User: What surface does this minibinder cover on its target, a VapC family toxin from a type II toxin-antitoxin system of Mycobacteriales?

Target: MGSNGLLDTSVLFSLDEIDPDELPDSWSISAITLAEIQAGPAAAKDPVEVARRANQAHVISELVDCIPFDARAAHAYAVIYAAVIQSGRKPARRAFDLLIASCAMAEGLDLYTRNPADFRGLEELIRIVAI

Starting binder: SKEEFKRGLIRTVKSIMSLIKELIEAYKKNFPKKAERLQELYDILKDWLDKLQSGEIDDEDEMFYVLMASNKIRMQAKKIKAEVEEAERRQ

Folding the sequences together gives this model.
């Protein structure tokens, strides 16, 4: 069965720690993840890590399909926000994660993550795949 | 580990090559230009597979590139498949 998924930022930053077979058959990233990756070089503390992050950001921006955060994602965000509130969690603590989840929901994509706890409470809205 | 990642990458590249080979066989008679494009994609993957298996590609940055580019090739093959299915629906 072919699978289709959105990879969150944790997957992209830990690719050397995962088995590529655990990735879906077809995958993309959100614009939120792309923004985090693009900011990565500025956050690095030594020149070797700066160069490594810059190379990865360049490769990702050139080769990986990026899903925009558009109005459909914004509508999905309202549903996700409500679910987080109903679960007793504070949406502001995981703002980027919720925006990423909104893109996945709007596109009907499974969400692949190294940190499924960050998306607790959303399991009825999106399929969360821990890898 | 680097070795686990490399083994998984080899399996991924082989899986995409298998998909593309099936499409080439399916399309070579009635969609020869599509099959030709798919063959170009297959040849790229075959070159990477050979280099991964020989150790010519062993650097983490190179393997990162191959993974990203292989995913793009898979998406391109799926797009070609969708174009053929649309063309067949019109017939």
């Amino acid at each position: 069965m072919g699978s289709n998924g959105l990879l969150d930022t944790s997957v992209l930053f830990s690719l050397d720690e995962i088995d590529p077979d655990e990735l879906p058959d077809s995958w993309s990233i959100s614009a939120i993840t792309l923004a985090e990756i693009q900011a990565g070089p500025a956050a690095a503390k030594d020149p070797v890590e700066v160069a490594r992050r810059a190379n990865q950001a360049h490769v990702i921006s050139e080769l990986v399909d990026c899903i925009p955060f558009d109005a459909r994602a914004a509508h999905a965000y309202a549903v996700i926000y409500a679910a987080v509130i109903q679960s007793g969690r504070k949406p502001a603590r995981r703002a980027f994660d919720l925006l990423i989840a909104s893109c996945a929901m709007a596109e009907g994509l499974d969400l692949y993550t190294r940190n499924p706890a960050d998306f607790r409470g959303l399991e009825e809205l999106i399929r969360i795949v821990a890898i | 580990s680097k070795e686990e990642f490399k083994r998984g990458l080899i399996r991924t590249v082989k899986s995409i090559m298998s998909l593309i080979k099936e499409l080439i066989e399916a399309y070579k008679k009635n969609f020869p230009k599509k099959a030709e494009r798919l063959q170009e994609l297959y040849d790229i993957l075959k070159d990477w597979l050979d280099k991964l298996q020989s150790g010519e590609i062993d650097d983490e940055d190179e393997m990162f590139y191959v993974l990203m580019a292989s995913n793009k090739i898979r998406m391109q093959a799926k797009k070609i498949k969708a174009e053929v299915e649309e063309a067949e629906r019109r017939q």

Expert: Its first and third helices cover a largely hydrophobic patch of the target, including helical Leu15, Val59, Ile60 and Leu63, and Trp27 on a strand. Acidic Asp19, Asp21 and Asp25 lie nearby. All structures and binding outcomes here are computed, not measured.

User: Each round mutates the binder's best version so far, the incumbent. Do Phe5 to Ser and Arg74 to Tyr improve complementarity?

Expert: No, predicted binding worsens sharply, and no reliable pose emerges. Phe5, in helix 1, rests on target Leu15 and Pro20, while Arg74, in helix 3, hydrogen-bonds to the backbone of target Pro24 and Asp25. Serine offers little hydrophobic surface and tyrosine lacks arginine's multiple donors, so either could be responsible.

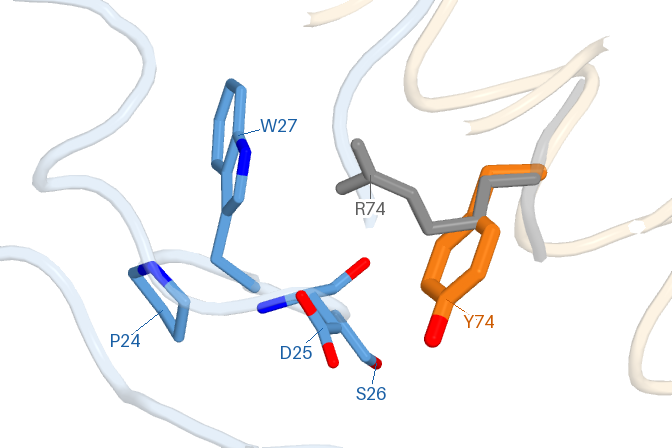
Arg74 to Tyr, overlaid on the earlier pose near target Pro24 and Asp25, with the old side chain gray, the new one orange and target residues blue. Dashes in these pictures mark polar contacts in a single prediction; some don't hold up in repeat predictions, and the text doesn't count them.

User: Rate Phe64 to Met with Arg74 to Ala as positive, negative or null for affinity.

Expert: Strongly negative, by prediction. Phe64, in helix 3, nestles among target Leu15, Gln56, Val59 and Ile60. The variant has no dependable placement, perhaps because methionine lacks the flat ring and alanine cannot supply Arg74's hydrogen bonds.

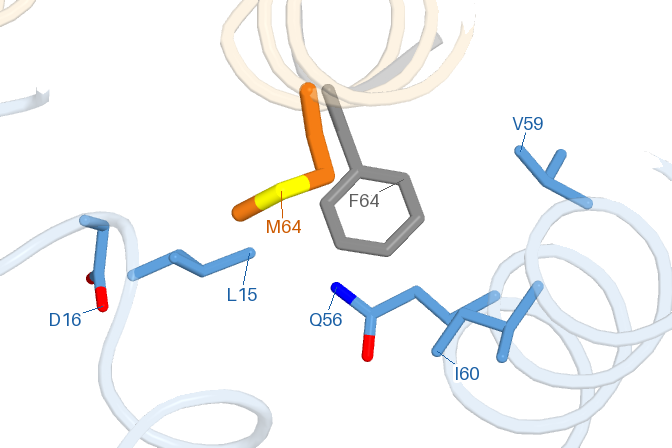
Phe64 to Met, overlaid on the earlier pose near target Leu15, Gln56, Val59 and Ile60.

User: Do Phe64 to Ser and Asn71 to Arg strengthen or weaken the complex?

Expert: They weaken it greatly in the model, leaving the docking uncertain. Serine would vacate most of Phe64's space. Asn71, further along helix 3, hydrogen-bonds to target Trp27, including its backbone, and arginine may be too long to do likewise.

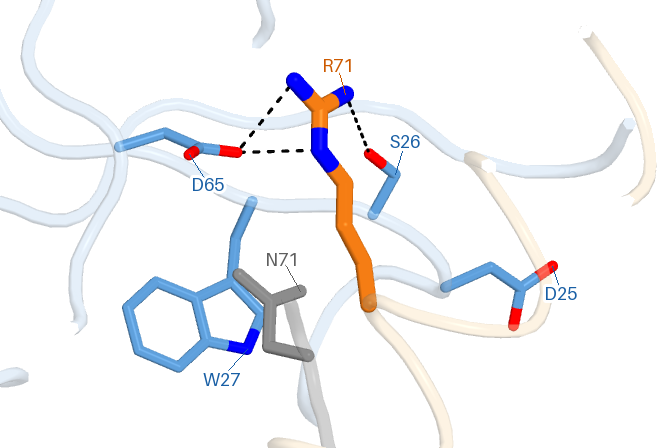
Asn71 to Arg, near target Asp25, Ser26 and Trp27.

User: Where does Met68 to Arg with Lys78 to Met stand relative to the incumbent?

Expert: Far behind in predicted binding, without a convincing pose. Both sit in helix 3, Met68 against target Trp27, Val59, Leu63 and Val64, and Lys78 against Ser26. Burying a charge among Met68's nonpolar neighbours is plausibly the greater cost.

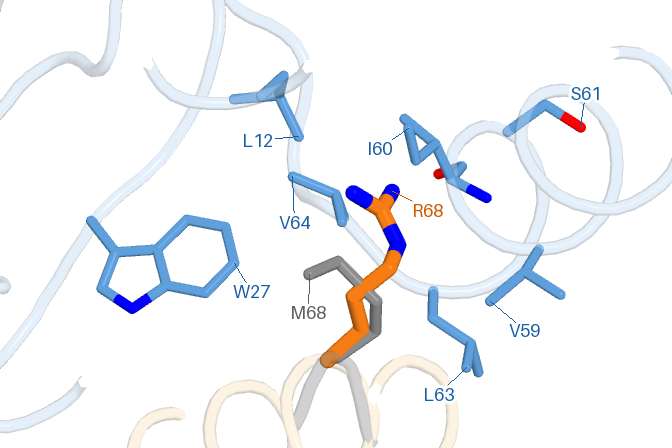
Met68 to Arg, overlaid on the earlier pose near target Trp27, Val59, Leu63 and Val64.

User: Assess whether Leu9 to Met and Phe64 to Glu damage binding.

Expert: They do; modelled binding suffers badly and no arrangement is trustworthy. Leu9, in helix 1, only grazes target Pro20, so suspicion falls on position 64, where a carboxylate would shed water to face hydrophobic side chains.

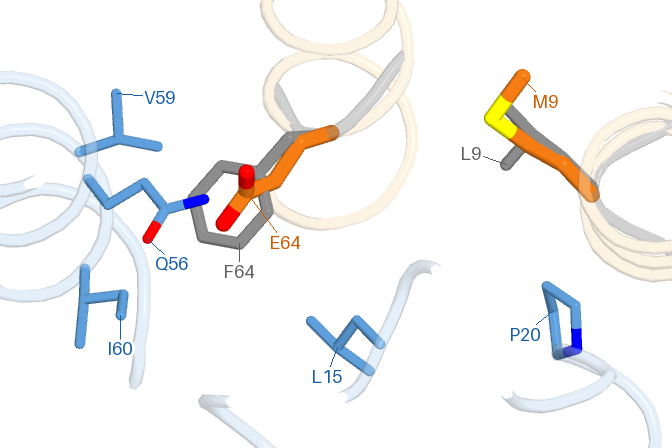
Phe64 to Glu and Leu9 to Met, overlaid on the earlier pose near target Leu15, Pro20, Val59 and Ile60.

User: Do Leu67 to Glu and Lys78 to Gln improve the fit?

Expert: No, binding is predicted to be much worse, with the pose unresolved. Leu67, in helix 3, meets target Leu15 and Leu23, neither of which can offset glutamate's charge. Altering Lys78's contact with target Ser26 may also contribute.

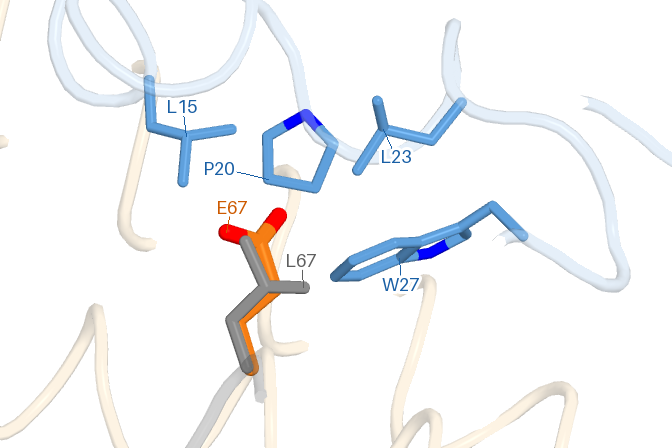
Leu67 to Glu, overlaid on the earlier pose near target Leu15 and Leu23.

User: How would you rate Tyr65 to Leu with Leu67 to Val?

Expert: Heavily negative for computed affinity, with no clear binding mode. Tyr65, in helix 3, covers target Val59 and Leu63. Both replacements are hydrophobic but smaller, so they may fall short of the target; valine also favors helices less than leucine does.

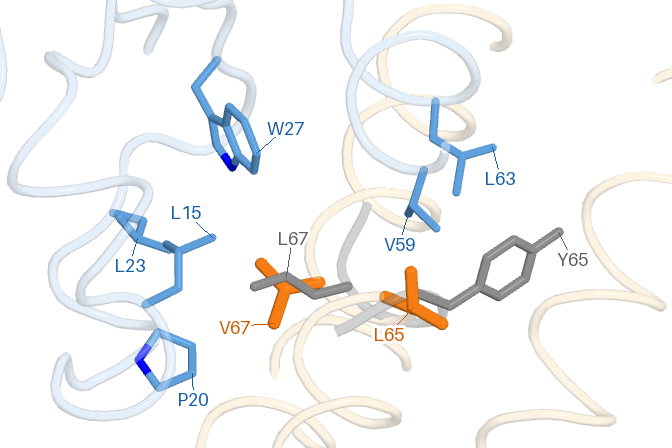
Leu67 to Val and Tyr65 to Leu, near target Leu15, Leu23, Val59 and Leu63.

User: Is the complex stronger or weaker with Arg11 to Glu and Asp61 to Thr?

Expert: Much weaker, the prediction says, and the binder's position becomes doubtful. Arg11, in helix 1, forms salt bridges with target Asp19 and Asp21, which glutamate would probably repel. Asp61, in helix 3, merely brushes target Arg52 and Asn55.

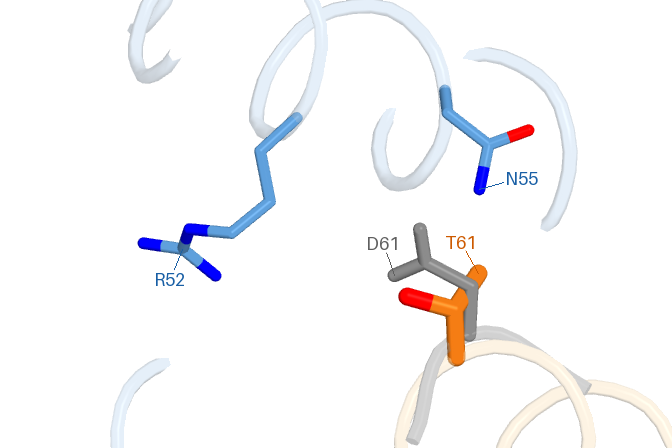
Asp61 to Thr, overlaid on the earlier pose near target Arg52 and Asn55.

User: Where do Asn71 to Lys and Arg74 to Tyr leave the variant?

Expert: Far behind the incumbent computationally, with no credible pose. The original pair hydrogen-bonds to the target backbone at Pro24, Asp25 and Trp27, and these differently shaped replacements may not reproduce that geometry.

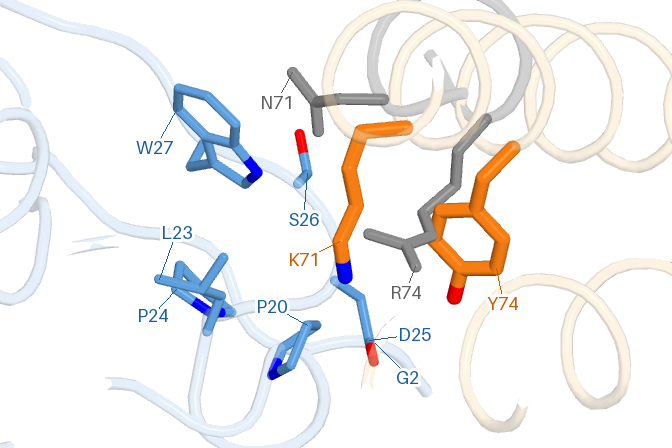
Asn71 to Lys and Arg74 to Tyr, near target Pro24, Asp25 and Trp27.

User: Do Asn71 to Asp and Arg74 to Lys harm binding?

Expert: Yes, predicted binding suffers severely, and the docking is unreliable. Aspartate keeps asparagine's shape but loses its donor, while lysine keeps arginine's charge but loses its broad guanidinium group. Shape or charge alone may be insufficient along this stretch of target backbone.

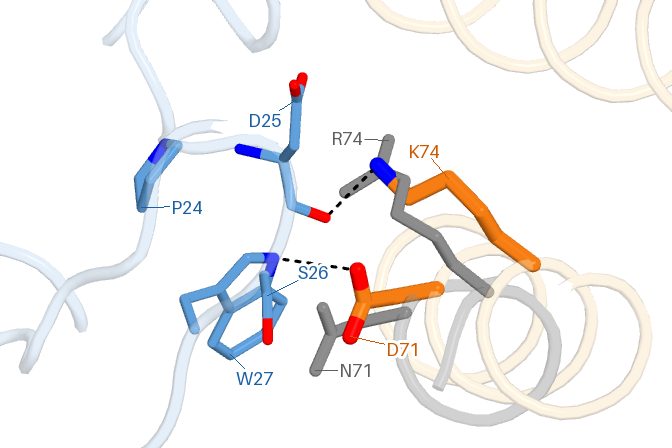
Arg74 to Lys and Asn71 to Asp, near target Pro24, Asp25 and Trp27.

User: Do Leu67 to Tyr and Lys78 to Phe improve complementarity?

Expert: Yes, predicted binding improves greatly, making this the incumbent. The pose shifts. Tyr67 lies against target Leu15 and Asp16 and hydrogen-bonds to the backbone from Leu12 through Leu15, which leucine's side chain cannot do. Phe78 rests on target Asp25, whereas lysine met Ser26.

Elsewhere, binder Arg11 trades its salt bridge with target Asp19 for a hydrogen bond to Asp16's backbone. Binder Ser15 gains target Pro20 as Phe5 loses it, and Asp61 settles against target Asn55. The gain may come from this reseating, and neither mutation can be credited alone.

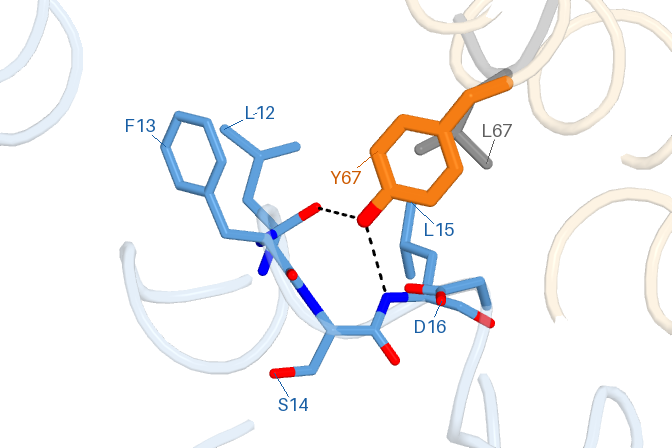
Leu67 to Tyr, with the old binder laid onto the new pose, near target Leu12 through Asp16.

User: What rating do Tyr65 to Arg and Lys72 to Leu get?

Expert: Very negative for expected affinity, with no settled pose. Tyr65 covers target Val59 and Leu63, and Lys72, also in helix 3, leans on Leu63. Leucine seems compatible with that neighbour, so exchanging Tyr65's ring for a charge is the likelier problem.

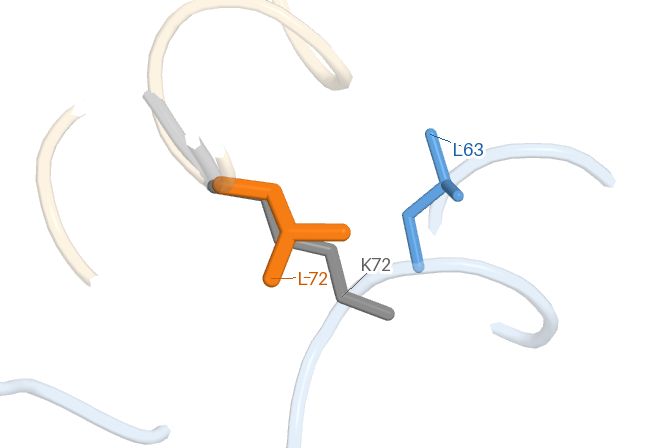
Lys72 to Leu, overlaid on the earlier pose near target Leu63.

User: Do Gly8 to Gln and Leu9 to Phe strengthen or weaken the complex?

Expert: They weaken it in the prediction. Both original helix 1 residues skim target Asp16. Gln8 now presses against it, while Phe9 finds no steady partner. Binder Arg11 loses its backbone hydrogen bond, and Ser15 and Phe64 lose target Pro20 and Phe13 respectively. The added bulk may nudge the binder out of place.

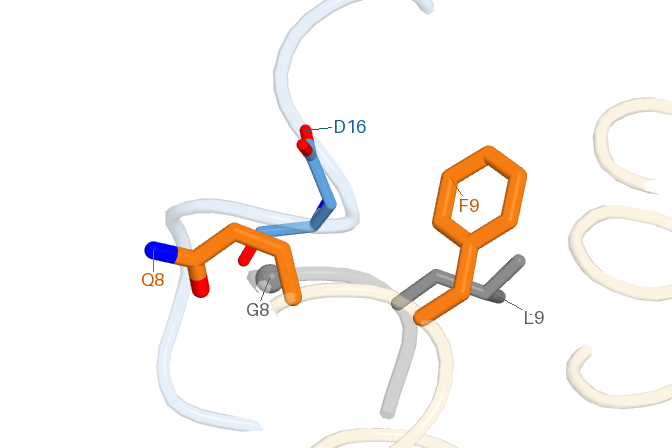
Gly8 to Gln and Leu9 to Phe, near target Asp16.

User: How does Phe64 to Leu with Arg89 to Phe compare with the incumbent?

Expert: It is predicted to fall far behind, with its placement in doubt. Phe64 now sits among target Phe13, Gln56, Val59 and Ile60, whereas Arg89, late in helix 3, hardly reaches target Met1. Every replacement of Phe64 so far accompanies a large loss, suggesting that the ring matters beyond simple hydrophobicity.

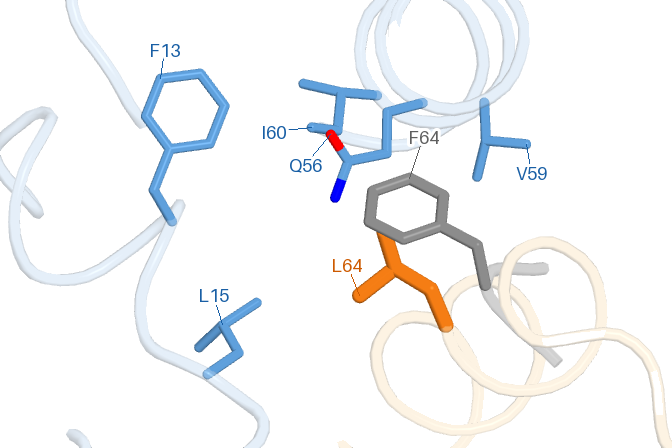
Phe64 to Leu, near target Phe13, Gln56, Val59 and Ile60.

User: Assess whether Met68 to Val and Lys72 to Trp damage binding.

Expert: They do; computed binding drops steeply. In the incumbent, Met68 reaches target Leu12, Val59 and Ile60, but the shorter valine meets Val59 and Leu63. Trp72 scarcely meets Leu63 despite its size, and binder Tyr67 loses its hydrogen bond to target Phe13. Methionine's reach probably helps fill this patch.

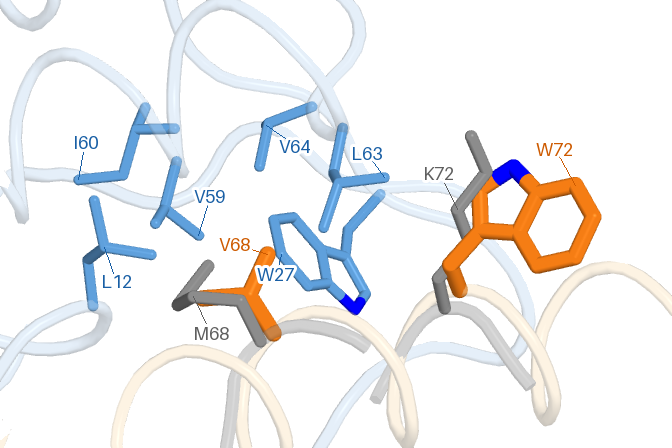
Met68 to Val and Lys72 to Trp, near target Leu12, Val59, Ile60 and Leu63.

User: Is the fit better with Asn71 to Glu and Phe78 to Leu?

Expert: No, modelled binding is far worse, and no pose is well supported. Asn71 now touches target Leu15, an unpromising neighbour for a charge, and leucine may not replace Phe78's flat face against target Asp25.

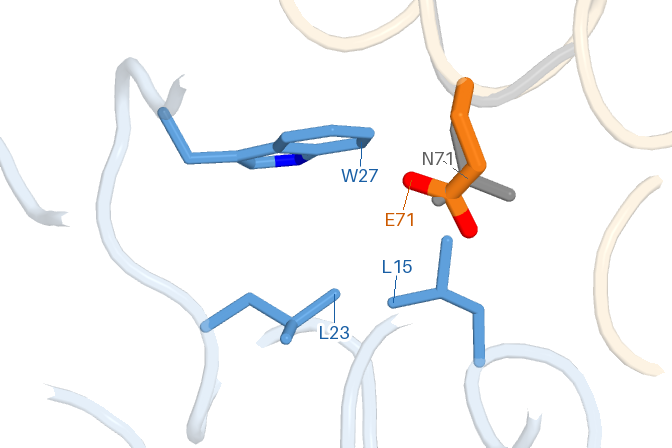
Asn71 to Glu, overlaid on the earlier pose near target Leu15, Leu23 and Trp27.

User: Rate Thr12 to Arg with Tyr67 to Lys for affinity.

Expert: Negative, as predicted. Thr12, in helix 1, just grazes target Leu15 and Asp16, while Arg12 rests on Leu15 and hydrogen-bonds to its backbone and that of Ile18. Lys67 gives up tyrosine's backbone bonds but forms a salt bridge with target Asp16, and binder Met68 loses target Leu12. The new polar contacts may not repay the cost of stripping water from these charges.

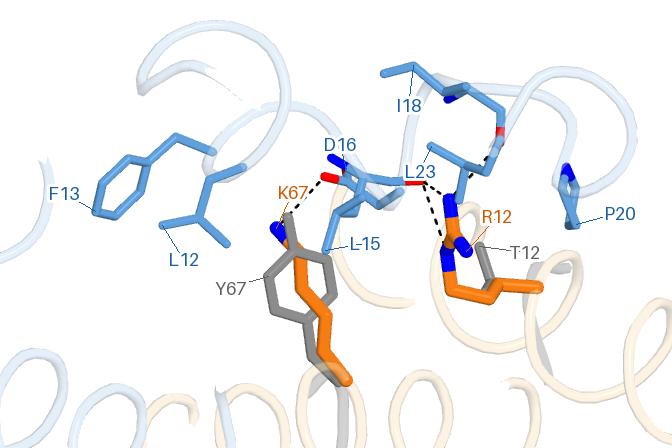
Tyr67 to Lys and Thr12 to Arg, near target Leu15, Asp16 and Ile18.

User: Do Leu9 to Glu and Tyr67 to Leu strengthen or weaken the complex?

Expert: They strengthen it in the model, and the variant becomes the incumbent. Leu67 keeps contact with target Leu15 and Asp16 without tyrosine's hydrogen bonds, so those appear dispensable. Binder Thr12 gains target Pro20, and Met68 gains target Leu15 as Asn71 loses it. Repacking may help, but Glu9 only skims target Asp16, and the contacts do not clearly explain the gain.

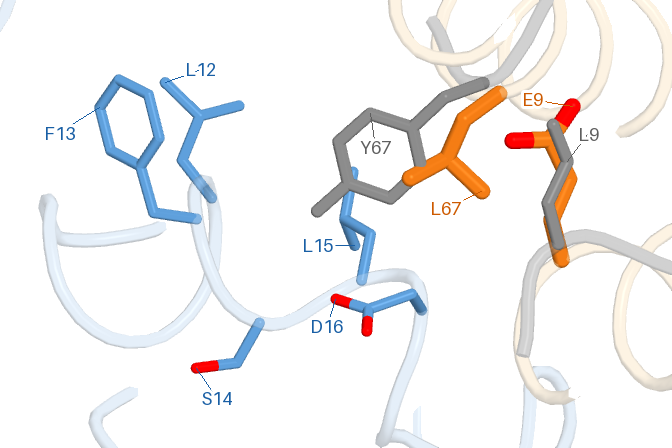
Tyr67 to Leu and Leu9 to Glu, near target Leu12 through Asp16.

User: Which design is best overall, and what does this target want?

Expert: That incumbent is best, with a confidently modelled interface and far better predicted binding than the start.

Final binder: SKEEFKRGEIRTVKSIMSLIKELIEAYKKNFPKKAERLQELYDILKDWLDKLQSGEIDDEDEMFYVLMASNKIRMQAFKIKAEVEEAERRQ

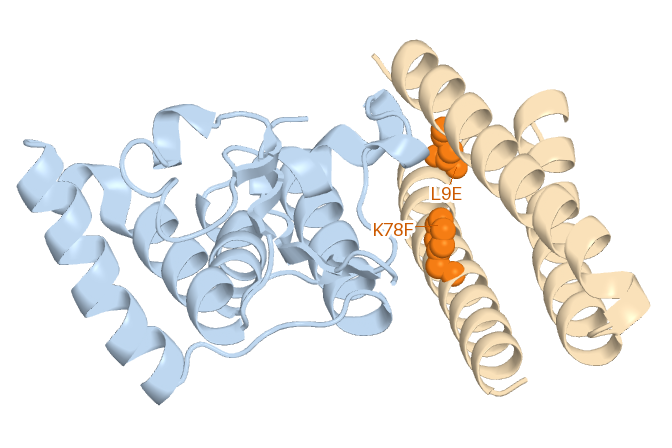
The final complex, with the target pale blue, the binder pale orange and the side chains that differ from the start as orange spheres.

With position 67 back to leucine, only Leu9 to Glu and Lys78 to Phe remain. Together they suffice for the predicted gain, but mutations always come in pairs here, so preferences at single positions are inferences.

The predictions favor a hydrophobic core on binder helix 3: aromatic Phe64 against target Phe13, Val59 and Ile60, Tyr65 over Val59 and Leu63, and long, flexible Met68 against Leu12, Leu15 and Val59. Position 67 suits leucine or tyrosine beside target Leu15 and Asp16.

Around that core, they favor neutral Asn71 at target Trp27, Lys72 bonding to Leu63's backbone, Arg74 bonding to the backbone of Pro20, Leu23 and Pro24, and aromatic Phe78 on Asp25. Binder Met75 covers target Ser26 and Trp27 but is never varied. In helix 1, Phe5 meets target Asp16, while small Thr12 and Ser15 meet Pro20.

The predictions disfavor charges at binder positions 64, 65, 67, 68 and 71, smaller replacements for the core residues, added bulk at 8 and 9, an acid at 11, and giving up Arg74.